The target was the gamma subunit of sarcosine oxidase from Elioraea.

Target sequence: MEQIETGELAWRLAIEQRSGIETAVLEGTEVSGARLRIMVMPPGGESVLLEVEGLAWPLGEGQNHAVALRLPSGARWPAHLRFVGAETMQVTVPLHGQRLLAGLRAARWVRIEHHEHLLMLTLPPRSAVDALQALATGYRPGGAAASPVAACPG

Starting minibinder sequence: MPDYRFIASSPLSDQVQRVLPELGRRVAAFLESDPEYRELVLRYPDVRVFVVFFRNDDDPDTVDVILQLVFRDEEGRRRLRSYFAIATPRR

Modelled complex:
């Protein structure tokens, strides 16, 4: 144990189309090697989705589960987990997503809780989450000239 | 013996960074004494262990530690088992 690594894995930020909905996406590989995507659907909306690819999590019967997200601050959000493949899950926080993004900005890990089962994921650095939040709040679709200027508080 | 990777998230204080190798040894020793971990390693000898250190924002002299055990189950599916701990440097 003489070697301790430092540094962050690369994280990519984009606007992507998902089922016809423009989505602000922050994507990368978290420490365990799983692909993690943090998505705001649509940009500026209140729905935040975490997609985890490359991990199975056997939670019993069914494709849908009520879960909680827990942050290091102790904050907990009710969420819905859906398995979309054998090694892919989506966790949706449908309301108060801007509050969740603010919490994720300050956090370096999140815990997904289902009864006694815990799954912990490392999060991108603060600067990457800041960039996602800025993209989500500042995005103007298609350059439409008739759209009101959205307030961008920062 | 599983492969251990030790990862320090920045920023950590210089004081904490100096003692990270000792903290890492203590955390590994603690994990290796755990009966559930020992059983996991016997059952899945290719398990990889990531020991990740994070700054504790409320107390800069403590360190949050996440242990991520990554393995493939009998069906070949990639699994993750997580432990959480708080560590305080002894010095």
């Amino acid at each position: 144990m003489e070697q301790i690594e430092t540094g962050e894995l690369a994280w990519r930020l984009a606007i992507e189309q998902r089922s016809g909905i423009e989505t602000a996406v922050l994507e990368g590989t978290e420490v365990s090697g799983a692909r993690l995507r943090i998505m705001v659907m649509p940009p500026g909306g209140e729905s935040v989705l975490l997609e985890v690819e490359g991990l199975a999590w056997p939670l019993g019967e069914g494709q849908n589960h009520a879960v909680a997200l827990r942050l290091p601050s102790g904050a907990r959000w009710p969420a819905h987990l859906r398995f979309v493949g054998a090694e892919t899950m989506q966790v949706t926080v449908p309301l108060h997503g801007q509050r969740l993004l603010a919490g994720l900005r300050a956090a370096r890990w999140v815990r997904i809780e289902h009864h006694e089962h815990l799954l912990m994921l490392t999060l991108p650095p603060r600067s990457a989450v800041d960039a996602l939040q800025a993209l989500a709040t500042g995005y103007r679709p298609g350059g439409a000239a008739a759209s009101p200027v959205a307030a961008c508080p920062g | 013996m599983p492969d251990y990777r030790f990862i320090a998230s920045s920023p950590l204080s210089d004081q904490v960074q100096r003692v990270l190798p000792e903290l890492g040894r203590r955390v590994a020793a603690f994990l290796e004494s755990d009966p559930e971990y020992r059983e996991l390693v016997l059952r899945y000898p290719d398990v990889r262990v990531f020991v990740v250190f994070f700054r504790n924002d409320d107390d800069p002299d403590t360190v949050d530690v996440i242990l991520q055990l990554v393995f493939r189950d009998e069906e070949g599916r990639r699994r993750l088992r997580s432990y959480f701990a708080i560590a305080t440097p002894r010095r």

All structures and effects on binding described here were computed, and none has been tested by experiment.

## Step 1: Positions 5, 20 and 84

The starting design, the first parent, received Arg5→Phe, Leu20→Tyr and Phe84→Leu. Arg5, in strand 1, had formed a salt bridge with target Glu5, while Leu20, in helix 1, lay against target Ile4 and Phe84, in strand 4, against target Trp109 and Met120. The variant was predicted to bind far more weakly and was discarded. Leu84 kept both partners, but Phe5 and Tyr20 made no lasting contact. Losing the charge pair probably contributed, although the substitutions were not tested separately.

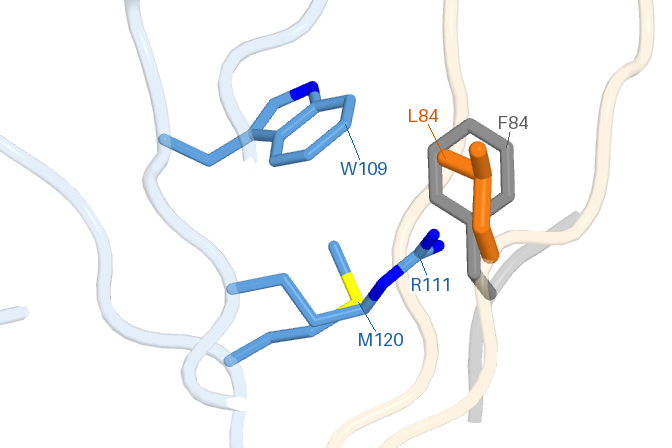
Phe84→Leu, with the old side chain in gray, the new in orange, and target Trp109, Arg111 and Met120 in blue. Here and below, any dashes link polar atoms that lie close in one sampled model; the description keeps to bonds found in a majority of the models.

## Step 2: Positions 25, 77 and 80

Arg25→Ile changed a helix residue touching target Met1. In strand 4, Arg77→Gln changed a neighbor of target Ala56, and Leu80→Pro one of target Ser32, Leu55 and Leu119. Computed binding went down, and the parent was retained. Ile25 and Gln77 preserved the earlier contacts, while Pro80 exchanged target Ser32 for Trp57. Proline lacks an amide hydrogen and generally suits strands poorly, so it may have strained this segment.

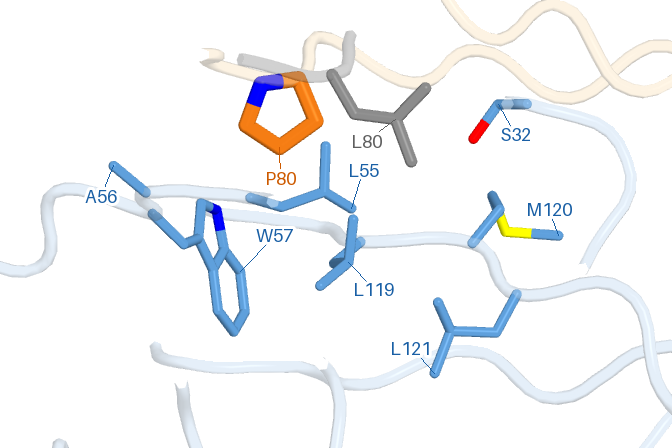
Leu80→Pro among target Ser32, Leu55, Trp57 and Leu119.

## Step 3: Positions 9, 79 and 80

This step combined Ser9→Gln, Arg79→Gln and Leu80→Ile. The loop residue Ser9 had hydrogen-bonded to target Arg108, Arg79 had rested on target Ala56 and Pro58, and Leu80 on target Ser32, Leu55 and Leu119. Predicted affinity was lower, so nothing was carried forward. Gln79 and Ile80 retained those partners, but Gln9 lost the hydrogen bond, perhaps because the longer side chain placed its polar group poorly.

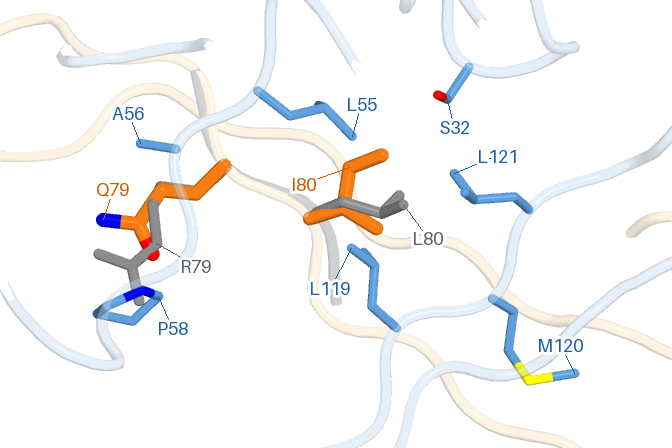
Leu80→Ile and Arg79→Gln beside target Leu55, Ala56, Pro58 and Leu119.

## Step 4: Positions 6, 7 and 20

Phe6→Met, Ile7→Arg and Leu20→Val all faced the target's N-terminus, where the old side chains had touched Met1 and Ile4, Glu5, and Ile4, respectively. The set was predicted to be harmful and was dropped. Met6 kept a backbone hydrogen bond to target Glu5 but no longer reached Met1. Arg7 formed a salt bridge with the same glutamate as binder Arg5 lost its own, suggesting that the added charge merely replaced an existing pair.

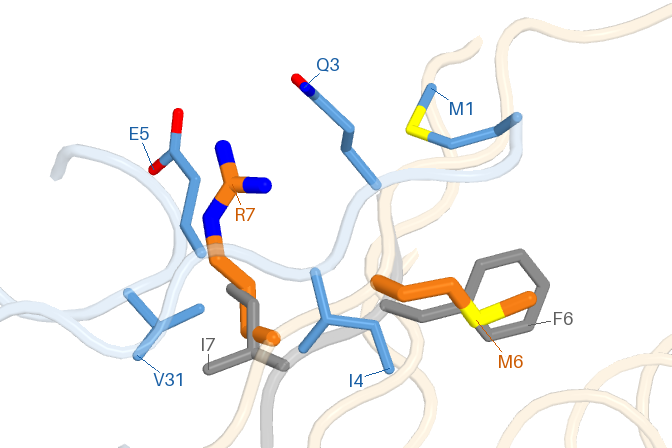
Phe6→Met and Ile7→Arg with target Met1, Ile4, Glu5 and Val31.

## Step 5: Positions 20, 24 and 79

The helix substitutions Leu20→Tyr and Gly24→Leu accompanied Arg79→Leu. Leu20 had contacted target Ile4, Gly24 had grazed target Met1, and Arg79 had covered target Ala56 and Pro58. Binding was predicted to weaken, and the parent stood. Tyr20 added a hydrogen bond to the backbone of target Glu2, Leu79 kept both partners, and Leu24 found none. Binder Phe84 lost contact with target Met120, which may have outweighed the new bond.

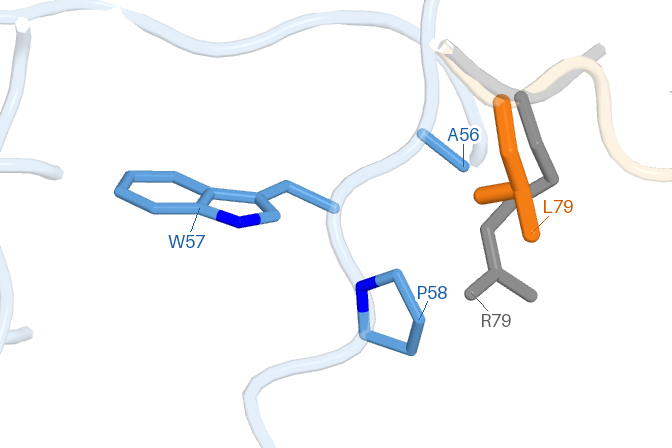
Arg79→Leu next to target Ala56, Trp57 and Pro58.

## Step 6: Positions 7, 77 and 84

Ile7→Met, Arg77→Ala and Phe84→Val replaced residues that had lain against target Glu5, Ala56, and the Trp109–Met120 pair, respectively. Computed binding fell, and the variant was set aside. Met7 shifted to target Val31, Ala77 made only glancing contacts, and Val84 reached target Met120 but not Trp109. The two shortened side chains probably covered too little of the target.

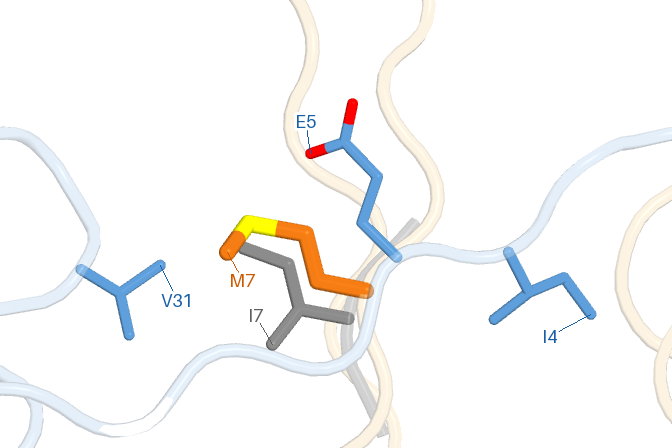
Ile7→Met near target Ile4, Glu5 and Val31.

## Step 7: Positions 9, 25 and 64

Ser9→Gln recurred, now with Arg25→Met and Asp64→Phe. Ser9 had bonded to target Arg108, Arg25 had touched target Met1, and Asp64, in strand 3, had brushed target Trp109. The combination was predicted to be harmful and was not kept. Met25 preserved its contact, but Phe64 did not settle against the tryptophan. Gln9 again failed to engage Arg108, a plausible cost shared with step 3.

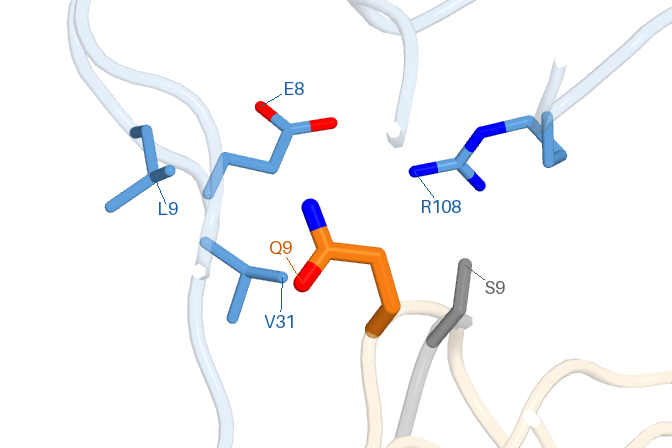
Ser9→Gln with target Glu8, Leu9, Val31 and Arg108.

## Step 8: Positions 9, 24 and 57

Ser9→Asp was combined with Gly24→Lys and Asp57→Glu. Ser9 had bonded to target Arg108, whereas Gly24 and the loop residue Asp57 had only skimmed target Met1 and Ala106, respectively. The variant was predicted to bind more tightly and became the parent. Asp9 formed a salt bridge with target Arg108. Lys24 formed another with target Glu2 and hydrogen-bonded to the backbone of target Gln3. Since Glu57 had no stable partner, the two complementary charge pairs offered the likeliest explanation, though neither was isolated.

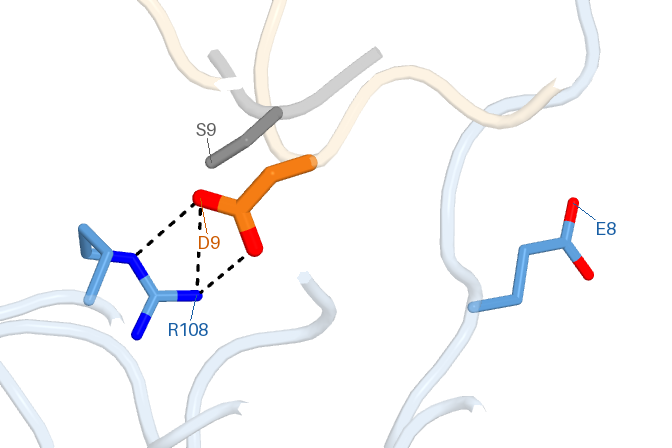
Ser9→Asp beside target Glu8 and Arg108.

## Step 9: Positions 20, 24 and 76

The new parent received Leu20→Phe, Lys24→Arg and Gly76→Gln. Leu20 had contacted target Glu2 and Ile4, Lys24 had bonded to target Glu2 and Gln3, and Gly76, in strand 4, had grazed target Glu87. Predicted affinity was far lower, and the set was rejected. The variant could not be placed reliably on the target, leaving its contacts unknown. Crowding by the larger helix residues was one possible cause.

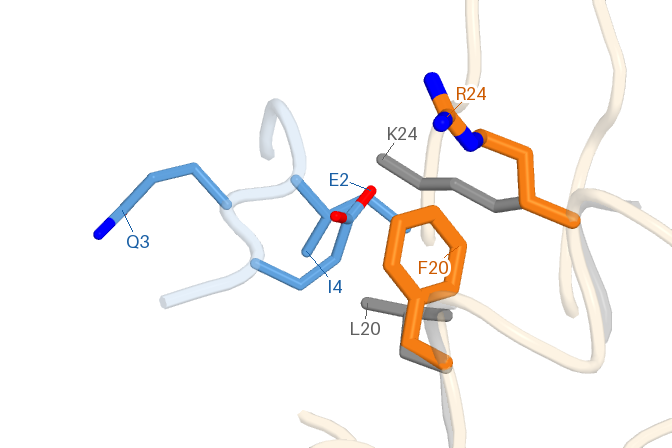
Lys24→Arg and Leu20→Phe, superimposed on the parent's pose, with target Glu2, Gln3 and Ile4.

## Step 10: Positions 5, 70 and 84

Arg5→Tyr replaced the salt-bridge partner of target Glu5, Val70→Leu a strand 3 neighbor of target Ser32, and Phe84→Ala the ring against target Trp109 and Met120. Computed binding dropped sharply, leaving the parent in place. Tyr5 made no persistent contact, and Leu70 and Ala84 only marginal ones. As in step 1, the charge at position 5 and the ring at position 84 were removed together, and either loss could have mattered.

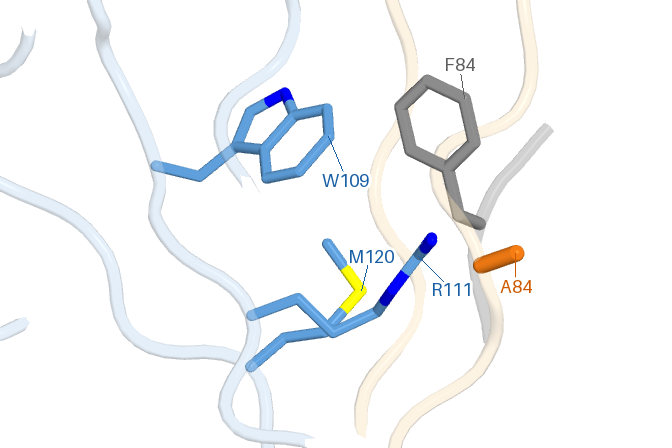
Phe84→Ala facing target Trp109, Arg111 and Met120.

## Step 11: Positions 50, 78 and 82

The substitutions were Phe50→Leu, Arg78→Phe and Ser82→Thr. Phe50, in strand 2, had lightly touched target Val31. In strand 4, Arg78 had hydrogen-bonded to the target backbone at Ser32 and Gly54, and Ser82 at Met120. The variant was predicted to bind much more weakly and was discarded. No dependable model of the complex emerged, but phenylalanine cannot donate arginine's side-chain hydrogen bonds, which may have contributed.

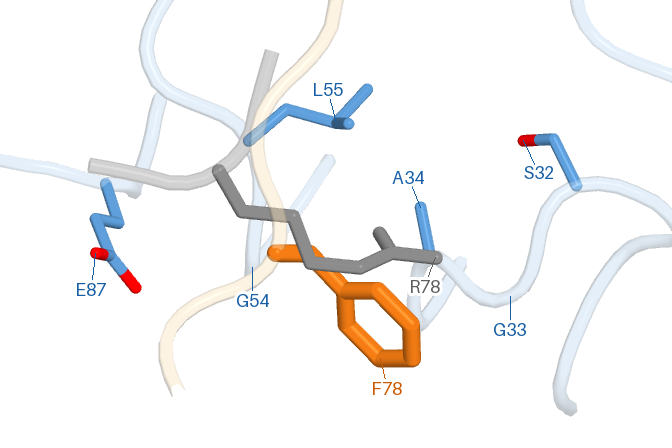
Arg78→Phe among target Ser32, Gly33, Gly54 and Glu87.

## Step 12: Positions 54, 70 and 78

Phe54→Pro altered a strand 2 residue lying against target Arg108, Trp109 and Thr122, while Val70→Lys and Arg78→Lys altered two partners of target Ser32. Together they were predicted to be very harmful, and none was retained. The binding geometry was again uncertain. Proline may have disturbed the strand while removing a broad aromatic contact, and Lys70 may have brought charge into a closely packed site.

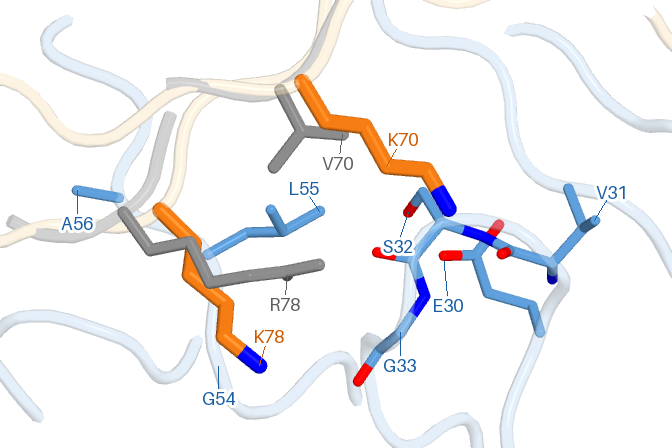
Arg78→Lys and Val70→Lys, overlaid on the parent's pose, with target Ser32, Gly33, Gly54 and Leu55.

## Step 13: Positions 78, 79 and 84

Strand 4 received Arg78→Ser, Arg79→Leu and Phe84→Tyr. Arg78 had spanned the target segments around Ser32 and Gly54, Arg79 had met target Ala56 and Pro58, and Phe84 target Trp109 and Met120. Predicted affinity declined, and the parent was unchanged. Leu79 and Tyr84 kept their partners, whereas Ser78 retained only its backbone hydrogen bonds to target Ala56 and Glu87. This pointed to the missing Arg78 side chain as the probable cost.

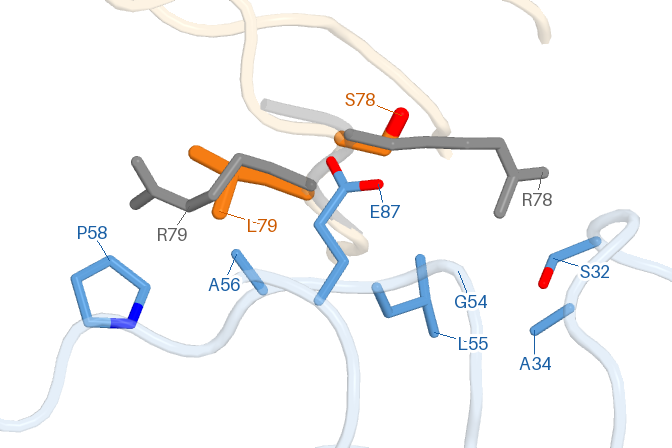
Arg78→Ser and Arg79→Leu with target Ser32, Gly54, Ala56, Pro58 and Glu87.

## Step 14: Positions 53, 79 and 84

Phe53→Leu, at a strand 2 contact with target Ile4, was joined by Arg79→Lys, facing target Ala56 and Pro58, and Phe84→Leu, facing target Trp109 and Met120. Computed binding went down steeply, and the variant was dropped. Leu53 scarcely reached Ile4, Lys79 lost Pro58, and Leu84 traded Trp109 for target Arg111. A new salt bridge from binder Glu57 to target Arg126 apparently could not offset the thinner packing.

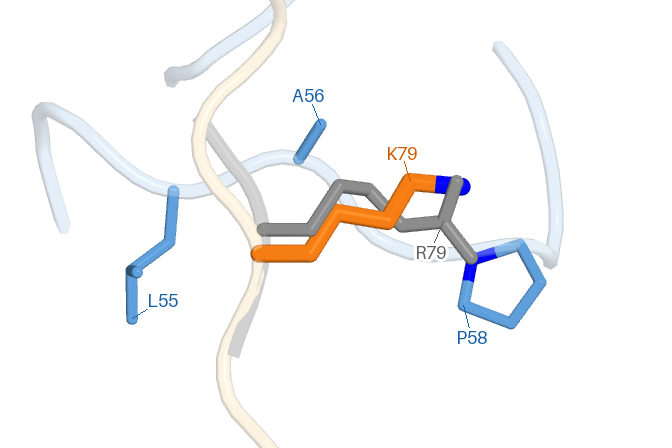
Arg79→Lys near target Leu55, Ala56 and Pro58.

## Step 15: Positions 52, 68 and 80

Val52→Thr, Gln68→Asn and Leu80→Phe spanned strands 2 to 4. Val52 had touched target Val31, Gln68 had bonded to the backbone of target Met120, and Leu80 had rested on target Leu55 and Leu119. Predicted affinity was higher, and this variant became the parent. Phe80 kept both leucines and also reached target Glu30, Ser32 and Ala34. Asn68 preserved the backbone bond and added one to target Ser32, while Thr52 made only faint contacts. The larger ring and shorter amide probably fitted this surface more closely, although their contributions could not be separated.

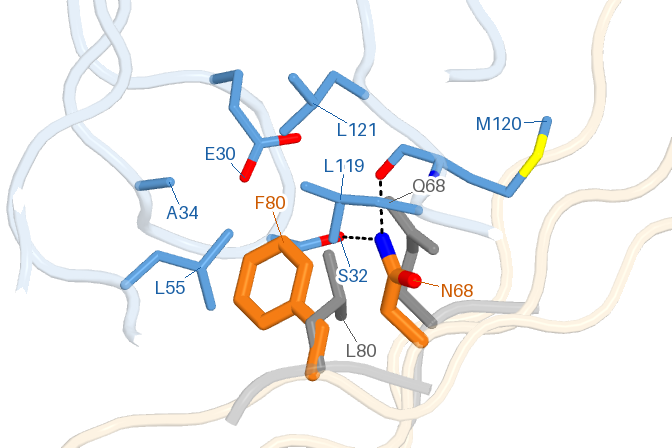
Leu80→Phe and Gln68→Asn among target Glu30, Ser32, Ala34, Leu55, Leu119 and Met120.

## Step 16: Positions 3, 11 and 47

Asp3→Pro, Pro11→Glu and Val47→Leu changed loop residues that had no sustained contact with the target. The set was predicted to be helpful and was carried forward. The new residues likewise lacked stable partners, and some contacts with target Glu2 and Ile4 disappeared elsewhere. The interface therefore did not explain the result, although an effect on loop conformation was conceivable.

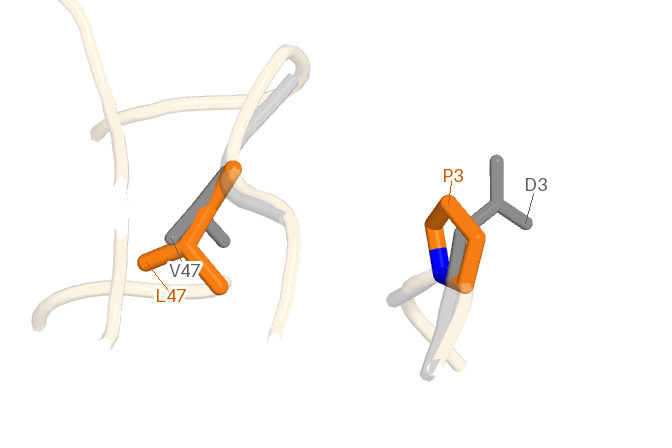
Asp3→Pro and Val47→Leu, with no target residue near enough to be drawn.

## The resulting design

The best design combined the substitutions of steps 8, 15 and 16. Its interface was modeled with confidence, and it was predicted to bind far more tightly than the starting design.

Final sequence: MPPYRFIADSELSDQVQRVLPELKRRVAAFLESDPEYRELVLRYPDLRVFVTFFRNEDDPDTVDVILNLVFRDEEGRRRFRSYFAIATPRR

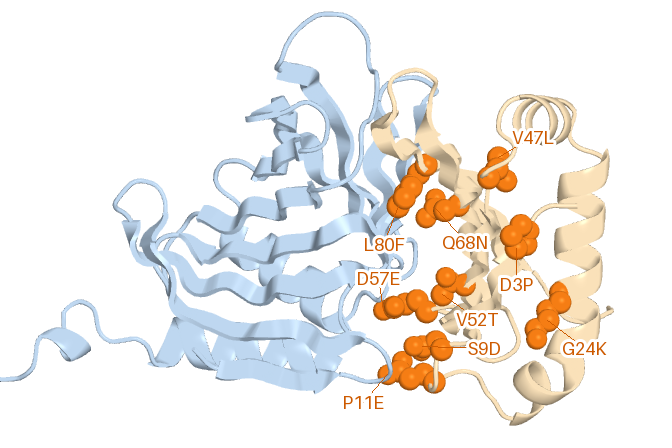
The final complex, with the target in pale blue, the binder in pale orange and side chains differing from the start as orange spheres.

The predictions favored a binder whose strands covered the target's nonpolar side chains with large hydrophobic residues. Binder Phe54, Ile66 and Phe84 gathered around target Trp109, the latter two also meeting Met120, and binder Phe80 lay against target Leu55 and Leu119.

Around this packing, the models favored well-placed polar groups: Arg78 bonding to the target backbone at Gly33 and Gly54, Asn68 and Ser82 to that at Met120, and Asn68 also to target Ser32. Complementary charges paired Asp9 with target Arg108 and Arg72 with target Glu87. Lys24 arrived with a predicted gain, but its bridge to target Glu2 was not among the final contacts, so its role was less certain.

The predictions disfavored every combination that replaced Arg5, Leu20, Arg78, Arg79 or Phe84, as well as those placing proline in a strand or glutamine at position 9. Because substitutions were always made in groups, each of these preferences remained an inference.